Stepwise mutation of a minibinder against a CopG domain-containing protein

The target was the ribbon-helix-helix protein CopG domain-containing protein.

Target sequence: MSEVTFTFRVDEALKNQFATAAKKRDRTGAQLLRDFMREFVRQQEEAAEHDAWFRRQVQIGLDSANAGNLIPAAEVEARFAAKRAATRRRLDASAE

Starting binder sequence: SFGKELLEIAIKDKESFAEKVIDVLKKRGLKINEEKVRRIIKYILDYYGDLKNPNVAEIFYSLLESSAKNDEELKVASILADFFYSLVIALRSQ

Predicted complex (target, then binder):
């Protein structure tokens, strides 16, 4: 396994405060920074995957509509109203 | 009306529309990924003229709610759906 050094400038006061806070939790600053870097990368990857998925689903739906696979407007509006009502009931039920 | 107000904002400046939606979400104390929400809003607004078609609008409504993985995300999706429903109503009344 290969490791490399990542170096950056930081205010001395901030560095000391960070190191002190990490030690109180039985961690090193390096451990906390590595955890942050992993989570940051994971979040960027998830966002990109969701964006790609969302765009693909939109395109599939548009292609289907353009091919003539259409639902009458009144039925679409009824489906939306029913879905909205169901979502509101679920959110109300989960409120405590 | 609120839907007409949203339409005027969306026509004039997609960024302003997105910021209004984000402000509402934040005022409700919801934990949001602002960058992700902003991208989704602007992407949907790229189909602005197509939203008059109920079949196209329904695609976006379904995706907003079906992509929610938990109640927090569902609350966000519900609010987004309300904003876009209001916009669609305003578009169809032109």
């Amino acid at each position: 396994m290969s490791e490399v050094t990542f170096t950056f400038r930081v205010d001395e006061a901030l560095k000391n405060q960070f190191a002190t806070a990490a030690k109180k939790r039985d961690r090193t600053g390096a451990q906390l920074l590595r955890d942050f870097m992993r989570e940051f990368v994971r979040q960027q990857e998830e966002a990109a995957e969701h964006d790609a998925w969302f765009r693909r689903q939109v395109q599939i739906g548009l292609d289907s509509a353009n091919a003539g696979n259409l639902i009458p407007a009144a039925e679409v509006e009824a489906r939306f109203a029913a879905k909205r009502a169901a979502t509101r009931r679920r959110l109300d039920a989960s409120a405590e | 009306s609120f839907g007409k107000e949203l339409l005027e904002i969306a026509i004039k400046d997609k960024e302003s529309f997105a910021e209004k939606v984000i402000d509402v979400l934040k005022k409700r104390g919801l934990k949001i990924n602002e960058e992700k929400v902003r991208r989704i809003i602007k992407y949907i607004l790229d189909y602005y003229g197509d939203l008059k078609n109920p079949n196209v609008a329904e695609i976006f409504y379904s995706l907003l709610e079906s992509s929610a993985k938990n109640d927090e995300e569902l609350k966000v999706a519900s609010i987004l759906a309300d904003f876009f429903y209001s916009l669609v109503i305003a578009l169809r009344s032109q």

All structures and effects on binding described here were computed rather than measured, and reflect how a structure prediction model judged the interface.

Round 1 introduced S67R in binder helix 4, and predicted affinity was lower than for the starting design. The model could not place the binder reliably with either serine or arginine, so no contact could explain the drop.

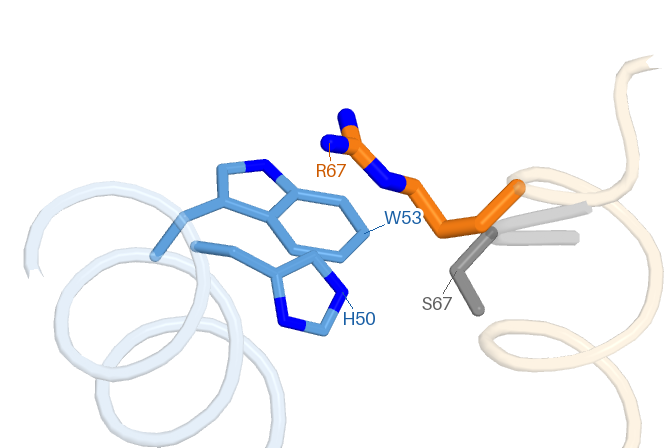
S67R near target His50 and Trp53, with the old side chain in gray, the new one in orange and target residues in blue. Throughout, dashed lines are the polar contacts of just the one model drawn; only those that persist from model to model count as bonds in the text.

In round 2, L63F, also in helix 4, made the design less likely to bind, by the model. Exchanging leucine for a larger aromatic residue left the binding mode unresolved, and the mutation was discarded.

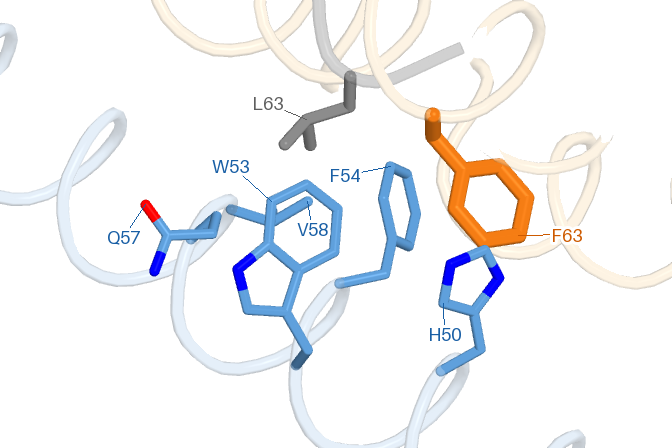
L63F with target Trp53, Phe54, Gln57 and Val58.

Round 3 combined K36T in helix 3 with E58I and F60N in helix 4, and predicted affinity fell. No trustworthy complex emerged, and the effects of the three mutations could not be separated.

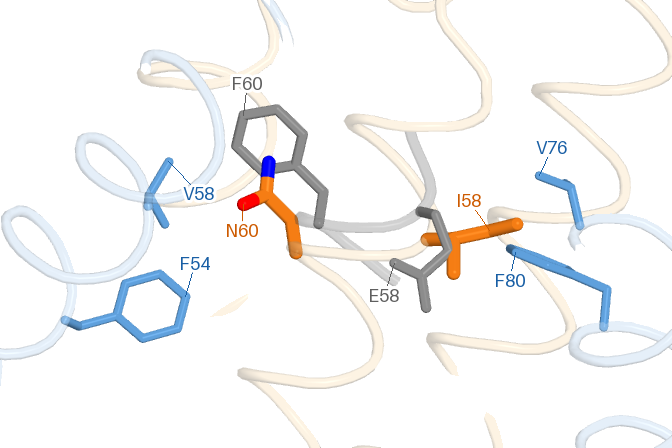
E58I and F60N with target Phe54, Val58, Val76 and Phe80.

Round 4 tested Y43E in helix 3, which lowered predicted affinity. The binder's placement was uncertain with the acidic side chain, as it had been with the aromatic one.

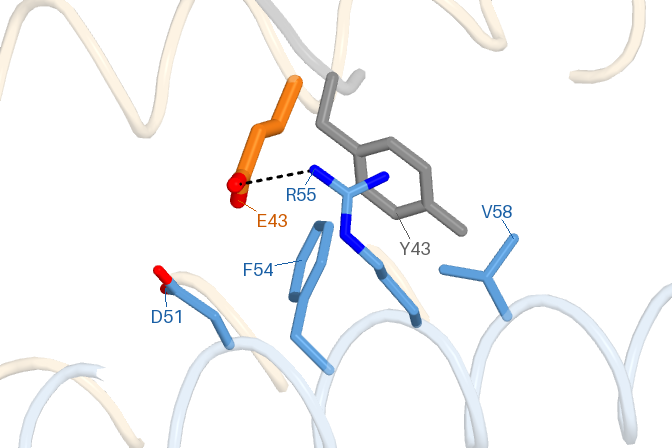
Y43E beside target Asp51, Phe54, Arg55 and Val58.

With N55Y in helix 4, round 5 gave a design that the model considered less likely to bind. There was again no dependable structure to interpret, and the starting design remained the running best.

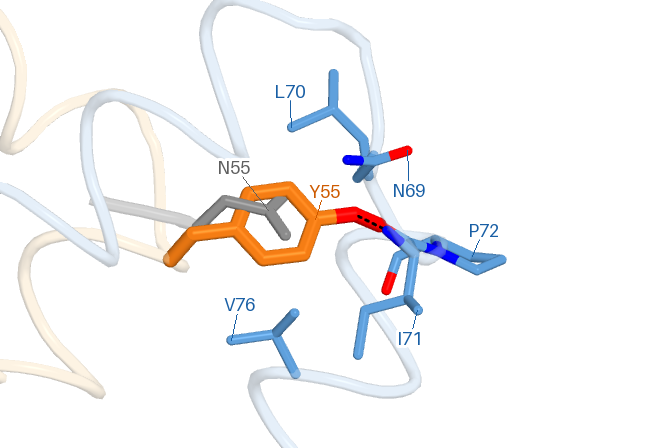
N55Y near target Asn69, Leu70, Ile71 and Val76.

Round 6 tested Y43I in helix 3, which raised predicted affinity greatly. The model now settled on a binding mode, in which binder Ile43 lay against target Asp51, Phe54 and Arg55. A compact, branched hydrocarbon probably suited the phenylalanine ring and the nonpolar stem of the arginine. By this reading, tyrosine had been too bulky, while glutamate had brought a negative charge close to target Asp51. The Y43I design became the running best.

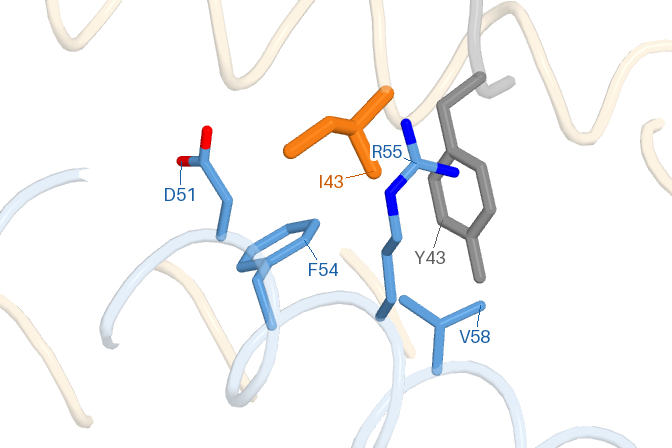
Y43I beside target Asp51, Phe54, Arg55 and Val58.

In round 7, K36V in helix 3 gave lower predicted affinity than the running best. Binder Lys36 had only grazed target His50, and valine made no lasting contact. Elsewhere, binder Ile59 and Phe60 gained contacts with target Val58 and Phe54, respectively, while binder Ala57, Leu64 and Lys75 lost theirs with target Phe80, Phe54 and Arg90. The small local change did not readily explain the result, and lysine was retained.

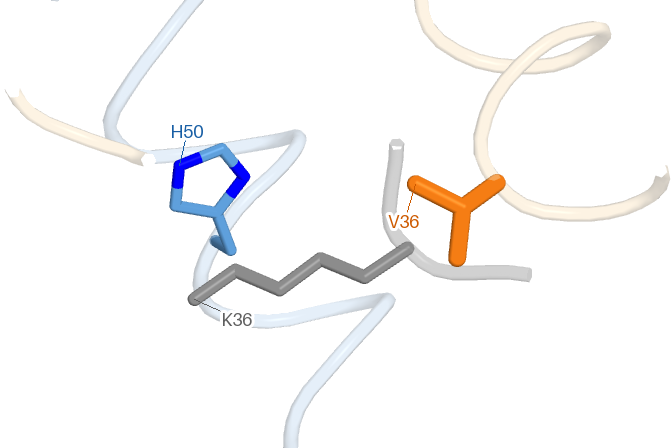
K36V next to target His50.

Round 8 brought together K36I, N55D and K75E, and the design was far less likely to bind, by the model. Binder Asn55 had rested against target Leu70 and Ile71 and hydrogen-bonded to the backbone of the latter. Binder Lys75, in helix 5, had touched target Arg90 and hydrogen-bonded to target Ser94. With these residues and binder Lys36 replaced, the complex could no longer be modelled reliably. Aspartate lacks the hydrogen bond donor of the asparagine side chain, which may have mattered, but no mutation was isolated and none was kept.

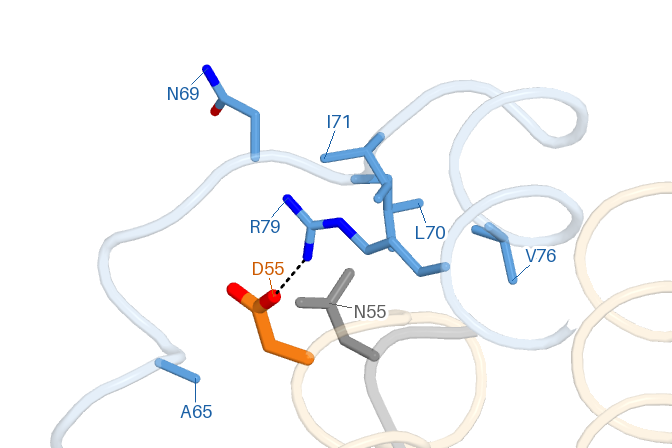
N55D with target Asn69, Leu70, Ile71 and Arg79.

Round 9 introduced L63A in helix 4, and predicted affinity was higher. Binder Leu63 had contacted target Phe54, Gln57 and Val58, whereas alanine reached only Phe54. New packing appeared around it, however, as binder Arg39, Ile59 and Ser66 met target Asp51, Val58 and Trp53, respectively. A small side chain may have let the helices seat together more comfortably, which would also fit the poorer result with phenylalanine in round 2. L63A joined Y43I in the running best.

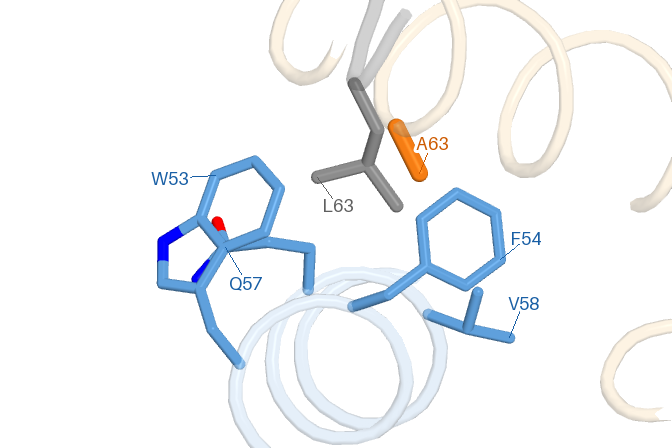
L63A with target Trp53, Phe54, Gln57 and Val58.

In round 10, Y47Q, N55F and Y85W together lowered predicted affinity sharply. In binder helix 3, Tyr47 had covered target Val58 and Leu62, while glutamine contacted target Arg55 and Val58. Binder Phe55 touched target Ile71 and Val76 but lacked the asparagine's hydrogen bond to the loop backbone. In binder helix 5, Trp85 kept the tyrosine's contacts with target Glu77 and Phe80 but not Val76. Losing the hydrogen bond or the cover over target Leu62 could each have been costly, and the whole set was rejected.

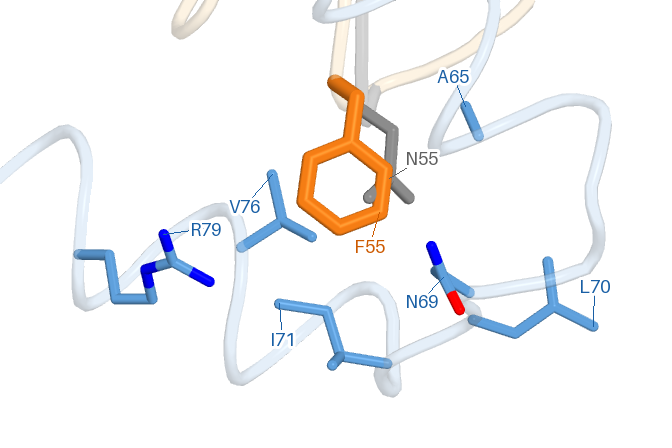
N55F with target Leu70, Ile71 and Val76.

Round 11 placed I59Q in helix 4, and the model rated binding less likely. Binder Ile59 had sat against target Val58, Gly61 and Leu62, a nonpolar patch where the glycine leaves room for an incoming side chain. Glutamine shifted toward target Gln57, Ile60 and Gly61 and hydrogen-bonded to Gln57. The salt bridge from binder Arg39 to target Asp51 also disappeared. The new polar contact apparently did not repay the lost packing, and isoleucine stayed.

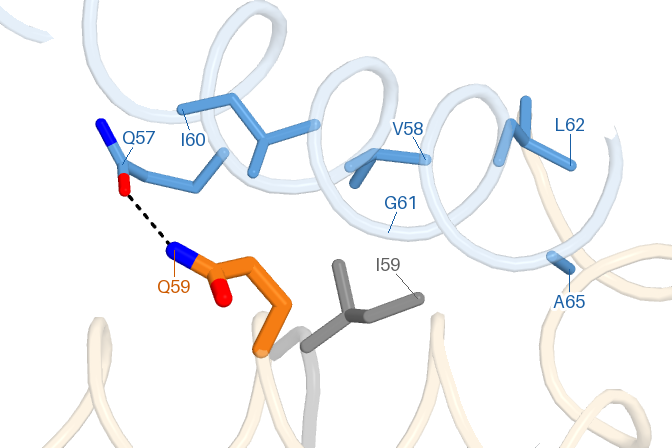
I59Q among target Gln57, Val58, Ile60, Gly61 and Leu62.

In round 12, I40V in helix 3 left predicted affinity essentially unchanged. Binder Ile40 had touched target His50 and Phe54, and the shorter valine retained only Phe54. This suggested that the histidine contact contributed little from this position. The mutation was not carried forward.

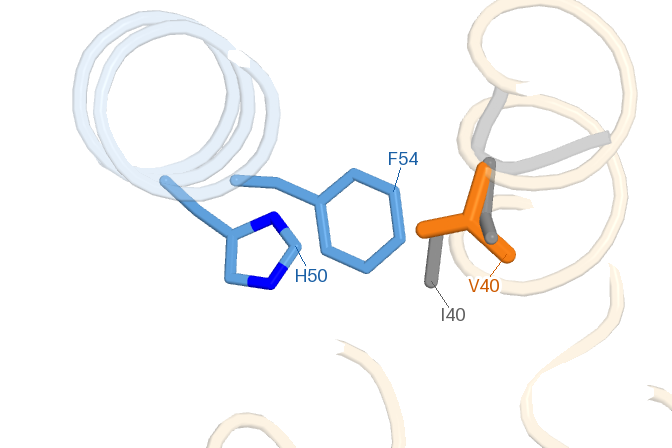
I40V with target His50 and Phe54.

Round 13 tested E58D in helix 4, and the design was about as likely to bind as before, by the model. Binder Glu58 had formed a salt bridge with target Lys83, and aspartate paired with target Arg79 instead. One ion pair seemed to substitute for the other, and the running best kept its glutamate.

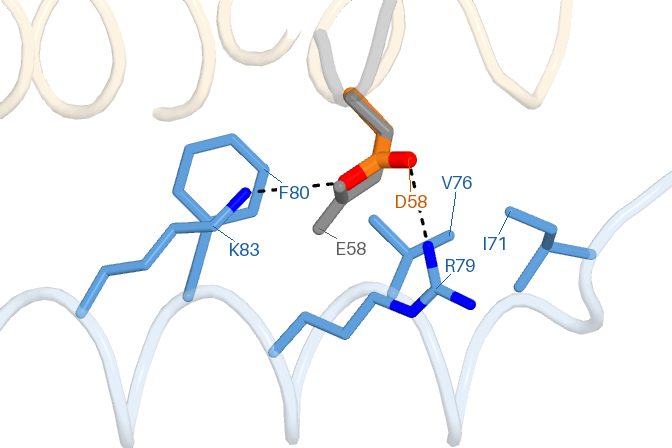
E58D near target Arg79, Phe80 and Lys83.

With I59M in round 14, predicted affinity was much lower. Methionine gave up the isoleucine's contacts with target Val58, Gly61 and Leu62 and lay against target Gln57 and Ile60. Binder Tyr47 also parted from target Leu62, as it had with I59Q. Since a polar and a nonpolar replacement both strayed in the same direction, this site appeared to need the short, branched shape of isoleucine, with hydrophobicity alone being insufficient. The mutation was dropped.

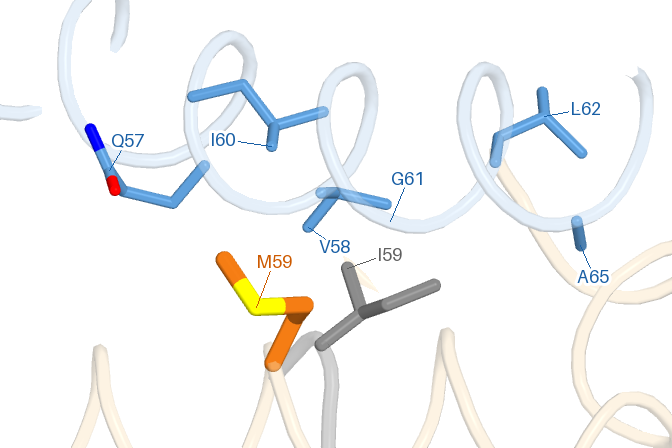
I59M among target Gln57, Val58, Ile60, Gly61 and Leu62.

Round 15 combined E58L with D71P and S78L in helix 5, and the design was more likely to bind, by the model. Binder Leu58 exchanged the salt bridge to target Lys83 for packing against target Val76, Arg79 and Phe80. Binder Pro71 touched target Ser94, where aspartate had had no consistent partner. Binder Leu78 replaced the serine's hydrogen bond to target Thr87 with packing against target Arg84 and Thr87. Nearby, binder Tyr61 gained a hydrogen bond to the backbone of target Lys83 and a contact with target Arg84. Broader nonpolar coverage of this target helix was a plausible cause, although no single mutation could be credited. All three entered the running best.

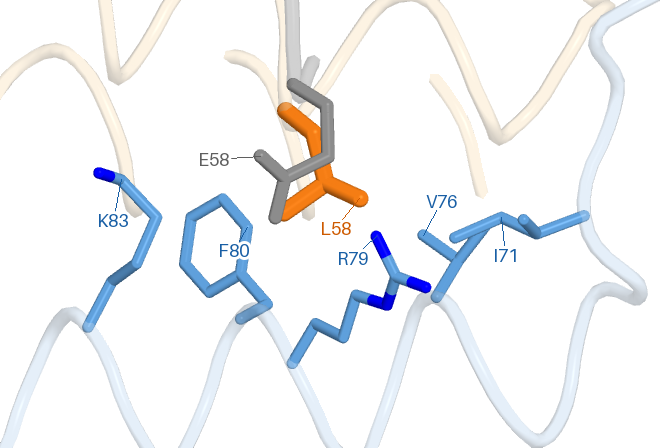
E58L with target Val76, Arg79, Phe80 and Lys83.

Round 16 introduced R39H, P54M and Y61T, and predicted affinity dropped steeply. In binder helix 3, His39 made a hydrogen bond to target Asp51 in place of the arginine's salt bridge. In binder helix 4, Met54 touched target Ala73 and Val76, just as proline had. Binder Tyr61 had stretched along target Phe80, Lys83 and Arg84, hydrogen-bonding to the backbone of the latter two and to target Thr87, whereas threonine touched only Lys83. Removal of the tyrosine seemed the likeliest cause, but it was not tested alone. The running best was unchanged.

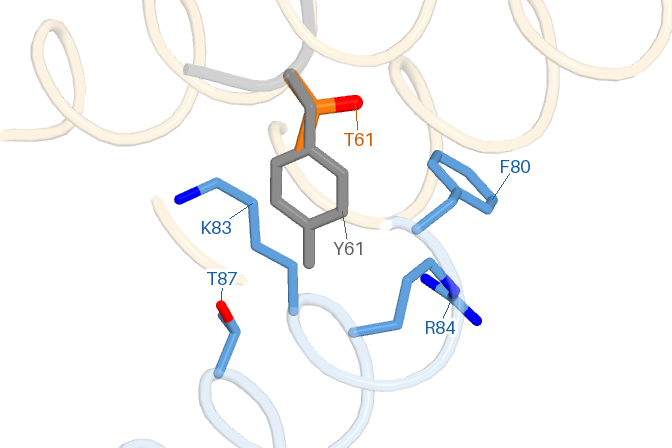
Y61T with target Phe80, Lys83, Arg84 and Thr87.

In round 17, L58Y, Y61R and A81E made binding far less likely, by the model. Binder Tyr58 kept the contact with target Arg79 but lost those with Val76 and Phe80. Binder Arg61 touched target Phe80 and hydrogen-bonded to its backbone, without reproducing the tyrosine's wider network. In binder helix 5, Glu81 pressed against the same ring, which alanine had merely brushed. Surrounding an aromatic residue with charges while withdrawing the leucine was probably unfavorable, though the individual contributions were unknown. None of these mutations was adopted.

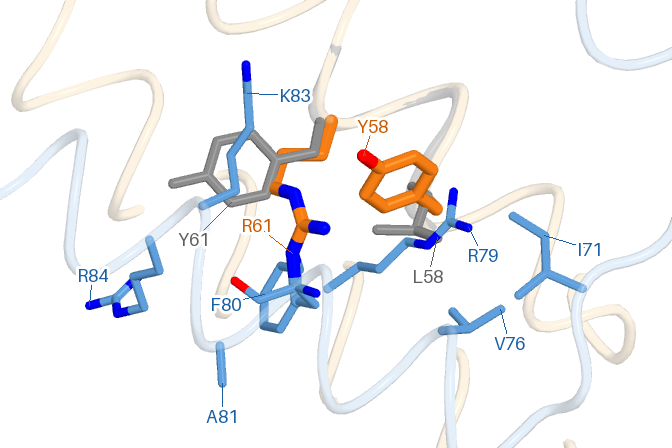
Y61R and L58Y with target Val76, Arg79, Phe80, Lys83 and Arg84.

Round 18 tested D50Y in helix 3, with no appreciable change in predicted affinity. Both aspartate and tyrosine lay against target Leu62, and the larger ring found no additional partner. Binder Asp50 was retained.

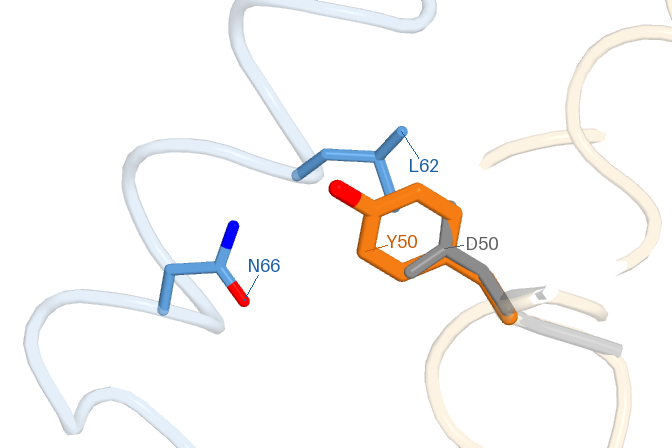
D50Y near target Leu62 and Asn66.

The best design overall was that of round 15, which carried Y43I, E58L, L63A, D71P and S78L. Its interface was modelled with confidence, and its predicted affinity was far higher than that of the starting design.

Final binder sequence: SFGKELLEIAIKDKESFAEKVIDVLKKRGLKINEEKVRRIIKIILDYYGDLKNPNVALIFYSALESSAKNPEELKVALILADFFYSLVIALRSQ

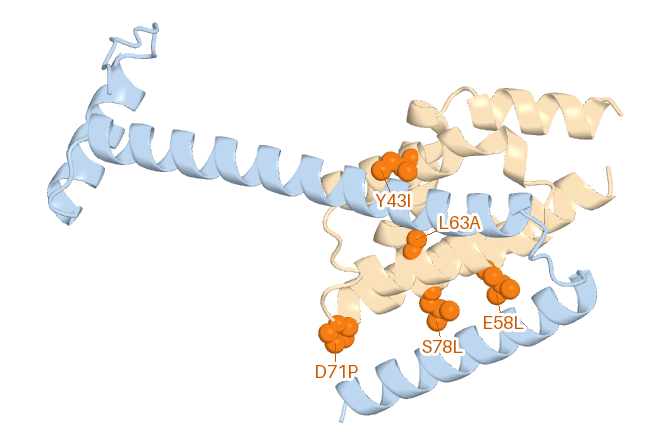
The whole final complex, with the target in pale blue, the binder in pale orange and side chains that differ from the start as orange spheres.

Taken together, the predictions favored a binder that covered two helical surfaces of the target with nonpolar side chains of well-matched size. On the surface formed by target Phe54, Val58 and Leu62, single mutations supported branched isoleucines at binder positions 43 and 59 and a small alanine at 63. Binder Tyr47 extended this patch, while position 40 accepted isoleucine or valine and position 50 accepted aspartate or tyrosine.

On the surface running from target Val76 through Phe80 to Thr87, the predictions favored leucines at binder positions 58 and 78, proline at 71, and a tyrosine at 61 able both to pack and to form hydrogen bonds. Binder Asn55 held the backbone of the target loop between the two surfaces. These preferences were less certain, because they rested mostly on combined mutations. Salt bridges bordered the modelled interface, joining binder Arg39 to target Asp51, binder Asp46 to target Arg55, binder Glu65 to target Lys83 and Arg90, and binder Asp82 to target Arg84.

The predictions argued against tyrosine or glutamate at binder position 43, long flexible side chains at 59, bulk at 63 and valine in place of Lys36. More tentatively, they also disfavored replacing binder Asn55 or Tyr61 and bringing charged side chains against target Phe80.